Substitutions in a nanobody designed against an HMA domain

The target was an HMA domain-containing protein from Candidatus Collierbacteria, possibly a single domain of it: MKINNLSFLINDMHCKSCIKIIEATLSEIPGVKITDSDFKKKTVSITYNIDTTTPEILINTIKEIGYKAEIV

The starting binder was a 120-residue nanobody: EVQLVESGGGLVQAGGSLRLSCAASGFTVSDAINTWYRQAPGKEREWVAAIFISDSIQYADSVKGRFTISRDNSKNTVYLQMNSLKPEDTAVYYCNVLDLRRGRPPKSYWGQGTQVTVSS

Here is the predicted structure of the unmutated complex.
Amino acid sequence: MKINNLSFLINDMHCKSCIKIIEATLSEIPGVKITDSDFKKKTVSITYNIDTTTPEILINTIKEIGYKAEIV
Amino acid sequence: EVQLVESGGGLVQAGGSLRLSCAASGFTVSDAINTWYRQAPGKEREWVAAIFISDSIQYADSVKGRFTISRDNSKNTVYLQMNSLKPEDTAVYYCNVLDLRRGRPPKSYWGQGTQVTVSS
């Protein structure tokens, strides 16, 4: 089992509620755990299981709920 | 073909209540994240309530304690009960289904929207 770290910059988060929906949505993906979030910096950090998901799936999931994510 | 149809919008006085419905076809609502969004004139679309595949529920701070999201799997329908309505709740309300099923790309589907107008 291999766990990777990722941090996303999501500049189009406009409120603290945005972080709540992003975190909850990512947590629905098997193998994803939220490790940190910072609304002022517009960042969300996770760990993921490389056997269950990919950075591309994670970016596309955030896109499908209306936000643009960049890996930092 | 996935179809989402919102209903239940209308004109209501401040302090009143409305119940929105989102009837789904071509997809099972319990297999997805179901989210109500709203968009007021001149503003960006914002989420207000979501019910997750795990059945956990989240609300935006602006509606917490006033709005209730629920799901009726036998009717394949998601609801938004809106109580204690304020003029600032005036918006077009949209339902959204986010499909995160494994083996396919993540995909969201949107309804056409239903207008909610709250007069003072």

The site was mostly helical, running from target Ser17 to Glu28 and from Ile57 to Ile65, with loop residues such as Ile29 and Pro30 alongside. Numbering is sequential along each chain, with no antibody scheme. All structures and binding outcomes here were computed, and none was measured. Each round modified the reference, the best design up to that point, and was compared with it.

The first round introduced p.Ile33Lys in CDR1, and predicted binding was weaker. Isoleucine had rested against target Thr25 and Glu28, whereas lysine lay against target Ile21 and Thr25 and formed no salt bridge with Glu28. Binder Ser54 also lost its backbone hydrogen bond to that glutamate. A compact hydrophobic side chain seemed the better fit.

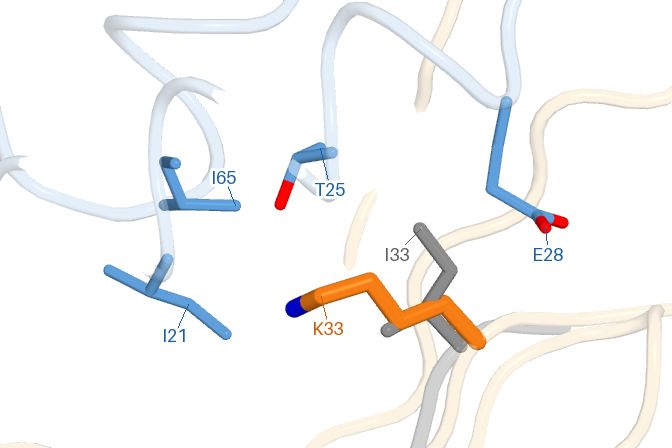
The p.Ile33Lys substitution near target Ile21, Thr25 and Glu28, with the old side chain gray, the new one orange and target residues blue. Each close-up shows one of several predicted models, with close polar atoms joined by dashes; the text follows the consensus of the predictions, so the two can differ.

With p.Gln58Tyr in CDR2, predicted affinity was far lower. Glutamine had only grazed target Lys20 and Ala24, and the variant could not be placed reliably on the target. The ring may have been too bulky.

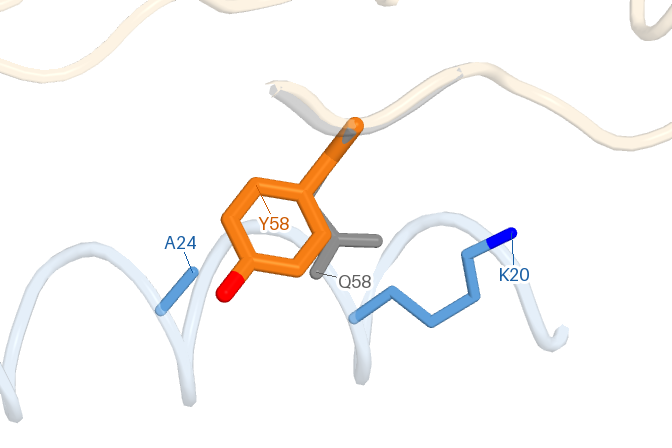
The p.Gln58Tyr variant laid onto the earlier pose, near target Lys20 and Ala24.

The combination of p.Phe52Arg and p.Ser54Lys in CDR2 with p.Ser108Tyr in CDR3 scored far below the reference. Binder Phe52 had covered target Ile21, Ala24 and Glu28, while the serines at 54 and 108 had hydrogen-bonded to target Glu28 and Glu64, respectively. No dependable binding mode emerged, and no single substitution could be blamed.

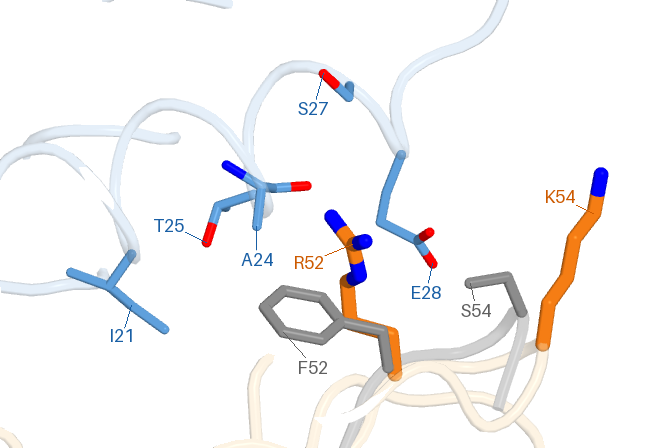
The p.Phe52Arg and p.Ser54Lys substitutions laid onto the earlier pose, near target Ala24 and Glu28.

Next, p.Leu98Ser in CDR3 was predicted to be harmful. Leucine had leaned on target Glu64, and with serine the binder's placement became uncertain. A small polar residue probably supplied too little nonpolar surface.

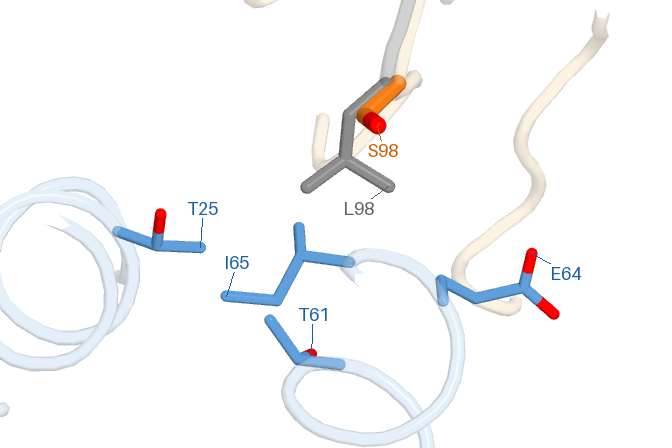
The p.Leu98Ser substitution near target Glu64 and Ile65.

Also in CDR3, p.Lys107Phe was predicted to be harmless, though no help. Both side chains merely brushed target Glu64, so the lysine's charge apparently contributed little. The starting design remained the reference.

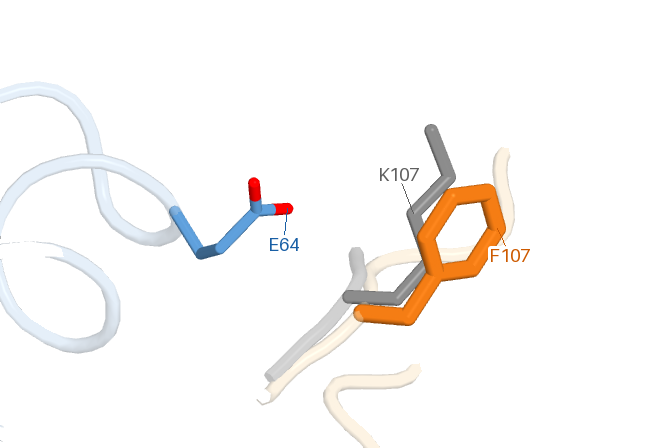
The p.Lys107Phe substitution near target Glu64.

After p.Phe52Leu in CDR2, the modelled interaction got stronger. Leucine kept the contacts with target Ala24 and Glu28 but gave up Ile21, and binder Gln58 now settled against target Ala24. A smaller hydrophobic residue may have let the loop sit more snugly on the helix. This variant became the reference.

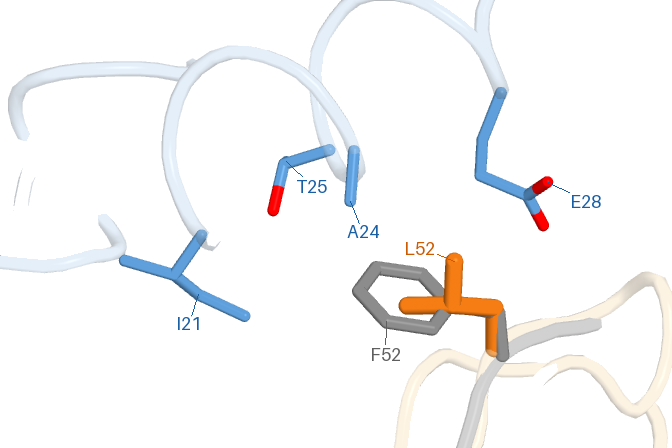
The p.Phe52Leu substitution near target Ile21, Ala24 and Glu28.

On that background, p.Gln58Leu gave higher predicted affinity. The contact shifted from target Ala24 to Lys20, whose long hydrocarbon stem can suit a leucine. The gain came although binder Tyr37 lost a hydrogen bond to the backbone of target Ile65, and binder Ser108 lost one to target Glu64. Leu58 was carried forward.

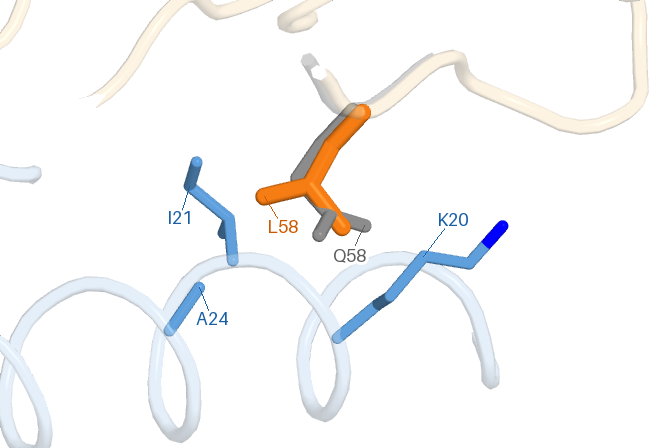
The p.Gln58Leu substitution near target Lys20, Ile21 and Ala24.

Together, p.Asp55Gly in CDR2 and p.Leu100Ile and p.Pro106Ala in CDR3 scored above the reference. Binder position 55 had no persistent contact before or after. Position 100 moved from target Thr61 to Glu28 and Ile29. Ala106 stayed against target Thr61, let go of Asn60 and added a backbone hydrogen bond to Thr61; unlike proline, alanine has an amide hydrogen to donate.

Nearby, binder Pro105 came to rest on target Ile57 and Asn60, and binder Ile53 on target Glu28. Binder Ser54 lost its side-chain bond to that glutamate, and binder Leu58 eased away from target Lys20. The credit could not be divided, and all three substitutions entered the reference.

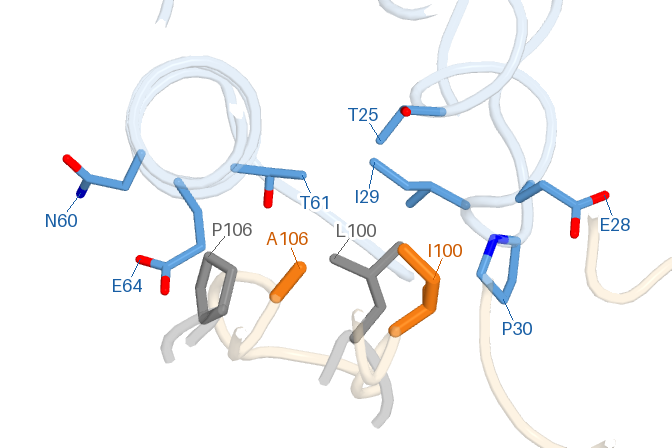
The p.Leu100Ile and p.Pro106Ala substitutions near target Glu28, Ile29, Asn60 and Thr61.

Predicted binding was much weaker for p.Ile33Phe, p.Ser54Asn and p.Leu58Tyr combined. Binder Phe33 added target Ile21 and Ala24 to the old contacts with Thr25 and Glu28, and binder Tyr58 pressed on target Ala24. Asn54, however, lacked the serine's backbone hydrogen bond to target Glu28. Crowding or the missing bond could have been responsible; extra contact alone did not make a better design.

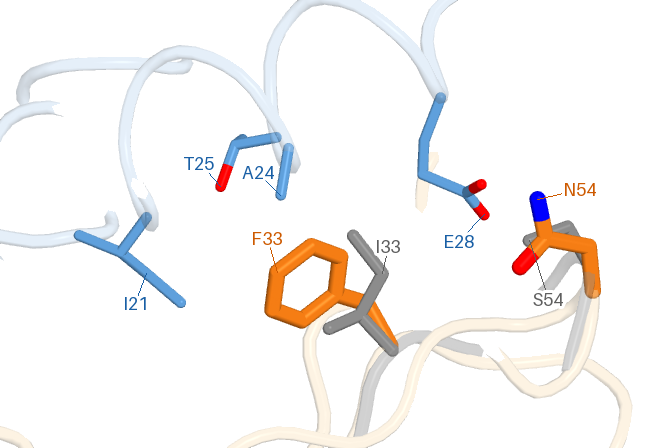
The p.Ile33Phe and p.Ser54Asn substitutions near target Ile21, Ala24, Thr25 and Glu28.

With p.Leu98Met, the modelled interaction got weaker. Methionine touched target Glu64 and Ile65, as leucine by now did. Binder Ala106 gained a backbone hydrogen bond to target Asn60, but binder Pro105 left target Ile57. Since serine had also fared worse, this position seemed to need leucine's shape as well as its hydrophobicity.

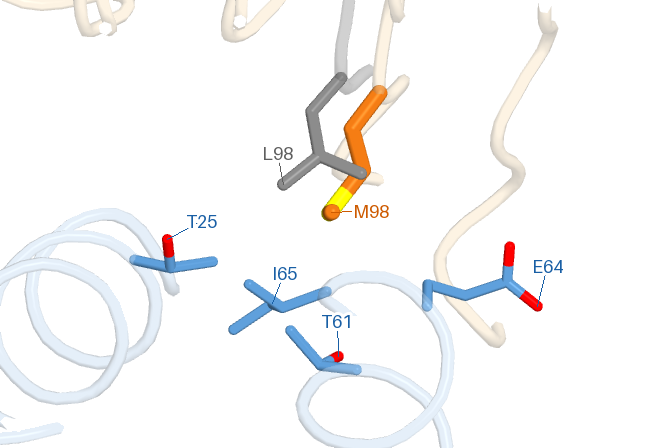
The p.Leu98Met substitution near target Glu64 and Ile65.

The p.Tyr59Phe substitution in CDR2 left predicted affinity essentially unchanged. Either ring only skimmed target Lys20, so the hydroxyl appeared dispensable. A new hydrogen bond from binder Glu44 to target His14 brought no net benefit, and the reference kept tyrosine.

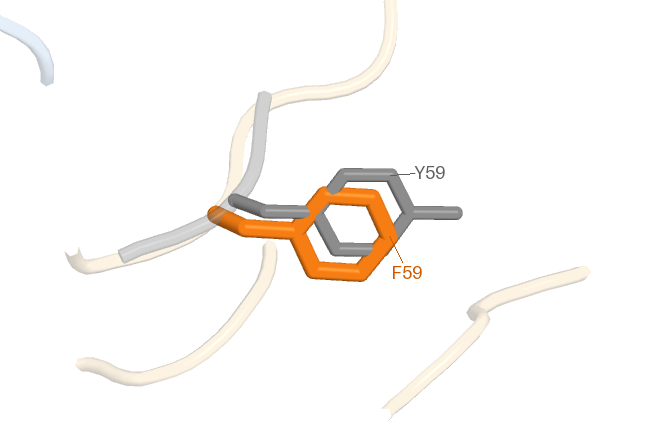
The p.Tyr59Phe substitution, with no target residue close enough to be drawn.

A round joining p.Ile33Val, p.Leu52Glu and the CDR3 substitution p.Gly103Phe was predicted to be very harmful. Binder Ile33 and Leu52 had both lain against target Glu28, while binder Gly103 had hardly reached target Thr52 and Ile57. The variant had no trustworthy placement. Repulsion between the new glutamate and target Glu28 was plausible, but was not tested alone.

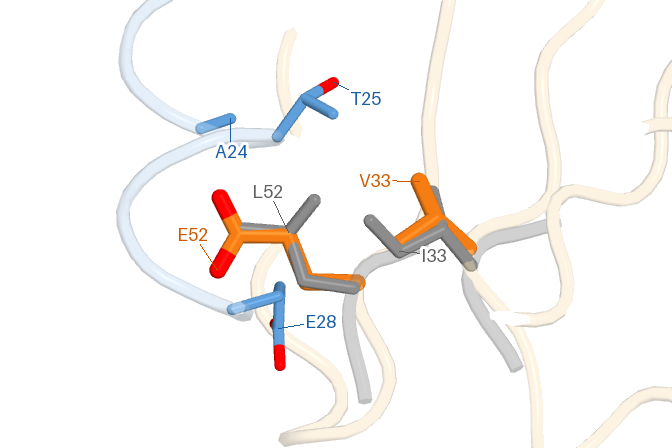
The p.Leu52Glu and p.Ile33Val substitutions near target Ala24, Thr25 and Glu28.

In CDR3, p.Arg104Gly scored below the reference. Neither residue made more than glancing contact with target Ile57, but the neighbouring binder Pro105 lost its hold on that isoleucine. Glycine's flexibility may have loosened the loop.

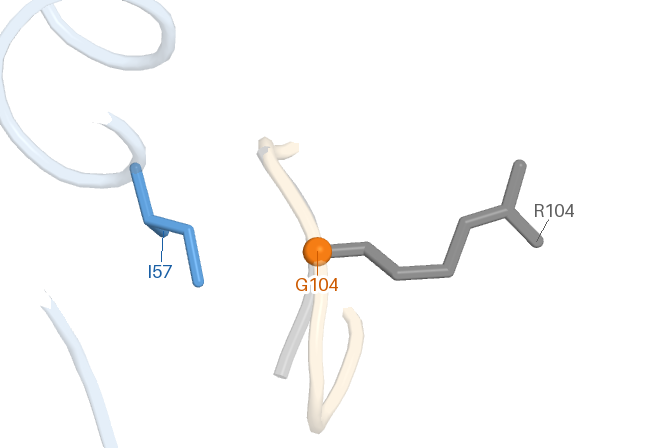
The p.Arg104Gly substitution near target Ile57.

For p.Leu58Asp, predicted affinity was far lower. Leucine had lightly touched target Lys20, Ile21 and Ala24; aspartate stayed marginally near Lys20 without forming a salt bridge. Binder Trp47 lost its hydrogen bond to the backbone of target Ser17, while binder Glu44 gained contact with target His14. An unpaired charge probably sat poorly beside this largely nonpolar patch.

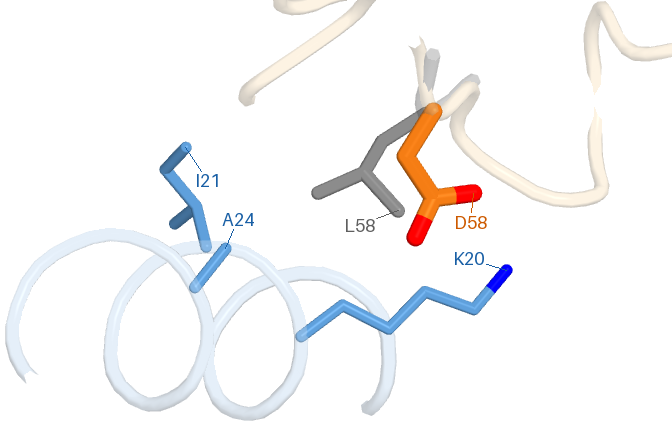
The p.Leu58Asp substitution near target Lys20, Ile21 and Ala24.

At the same position, p.Leu58Gly also made predicted binding much weaker, and the model found no settled arrangement for the complex. Leucine's light contacts hardly explained so large a loss. Its side chain may also have supported the shape of CDR2.

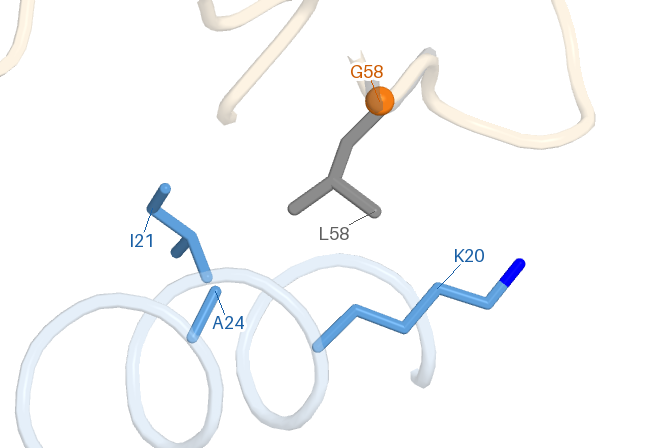
The p.Leu58Gly substitution near target Lys20, Ile21 and Ala24.

The modelled interaction got far weaker with p.Ser54Asp. Serine's backbone hydrogen bond to target Glu28 gave way to a negative charge close to that glutamate, and binder Leu52 lost contact with it too. Repulsion was the likely cause, and a new backbone hydrogen bond between binder Gly103 and target Thr52 did not compensate.

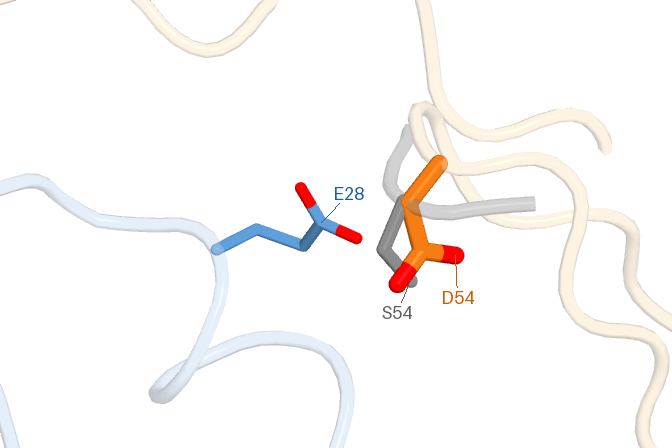
The p.Ser54Asp substitution near target Glu28.

In CDR3, p.Pro105Val lowered predicted affinity. Proline had rested on target Ile57 and Asn60, and valine kept only Asn60. Binder Ser54 and Ala106 gained hydrogen bonds to target Glu28 and Asn60, respectively, while binder Ile53 stopped leaning on target Glu28. As with p.Leu98Met and p.Arg104Gly, a poorer result accompanied the loss of contact between binder position 105 and target Ile57, suggesting that it mattered.

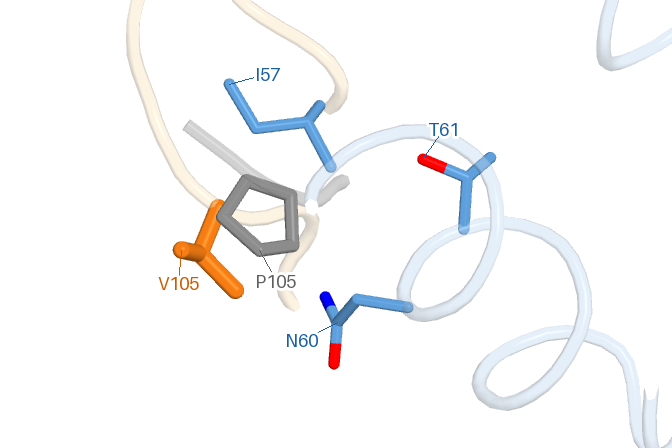
The p.Pro105Val substitution near target Ile57 and Asn60.

The best design overall carried p.Phe52Leu, p.Asp55Gly, p.Gln58Leu, p.Leu100Ile and p.Pro106Ala. Its predicted binding was far stronger than that of the start, and its interface was modelled with confidence.

Its sequence was: EVQLVESGGGLVQAGGSLRLSCAASGFTVSDAINTWYRQAPGKEREWVAAILISGSILYADSVKGRFTISRDNSKNTVYLQMNSLKPEDTAVYYCNVLDIRRGRPAKSYWGQGTQVTVSS

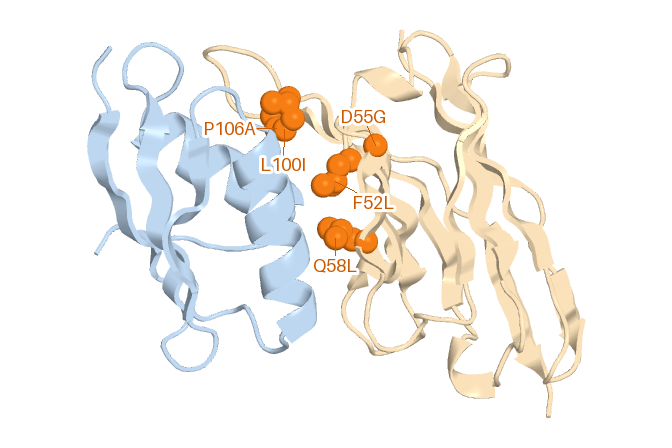
The whole final complex, with the target pale blue, the binder pale orange and side chains differing from the start as orange spheres.

For this target, the predictions favored modest hydrophobic side chains around target Glu28, supplied by binder Ile33, Leu52, Ile53 and Ile100, with backbone hydrogen bonds to it from binder Ile53 and Ser54. On the other helix, they favored binder Leu98 against target Glu64 and Ile65, and binder Pro105 against target Ile57 and Asn60, with binder Ala106 and Ser108 hydrogen-bonding to target Thr61 and Glu64. Framework Trp47 and Asp61, never varied, bonded to target Ser17, and Asp61 also paired with target Lys20.

Binder position 58 did best with leucine despite its light contact, while positions 59 and 107 tolerated phenylalanine. The predictions argued against acid at binder position 54, lysine at 33, tyrosine, aspartate or glycine at 58, serine or methionine at 98, and changes that drew CDR3 away from target Ile57.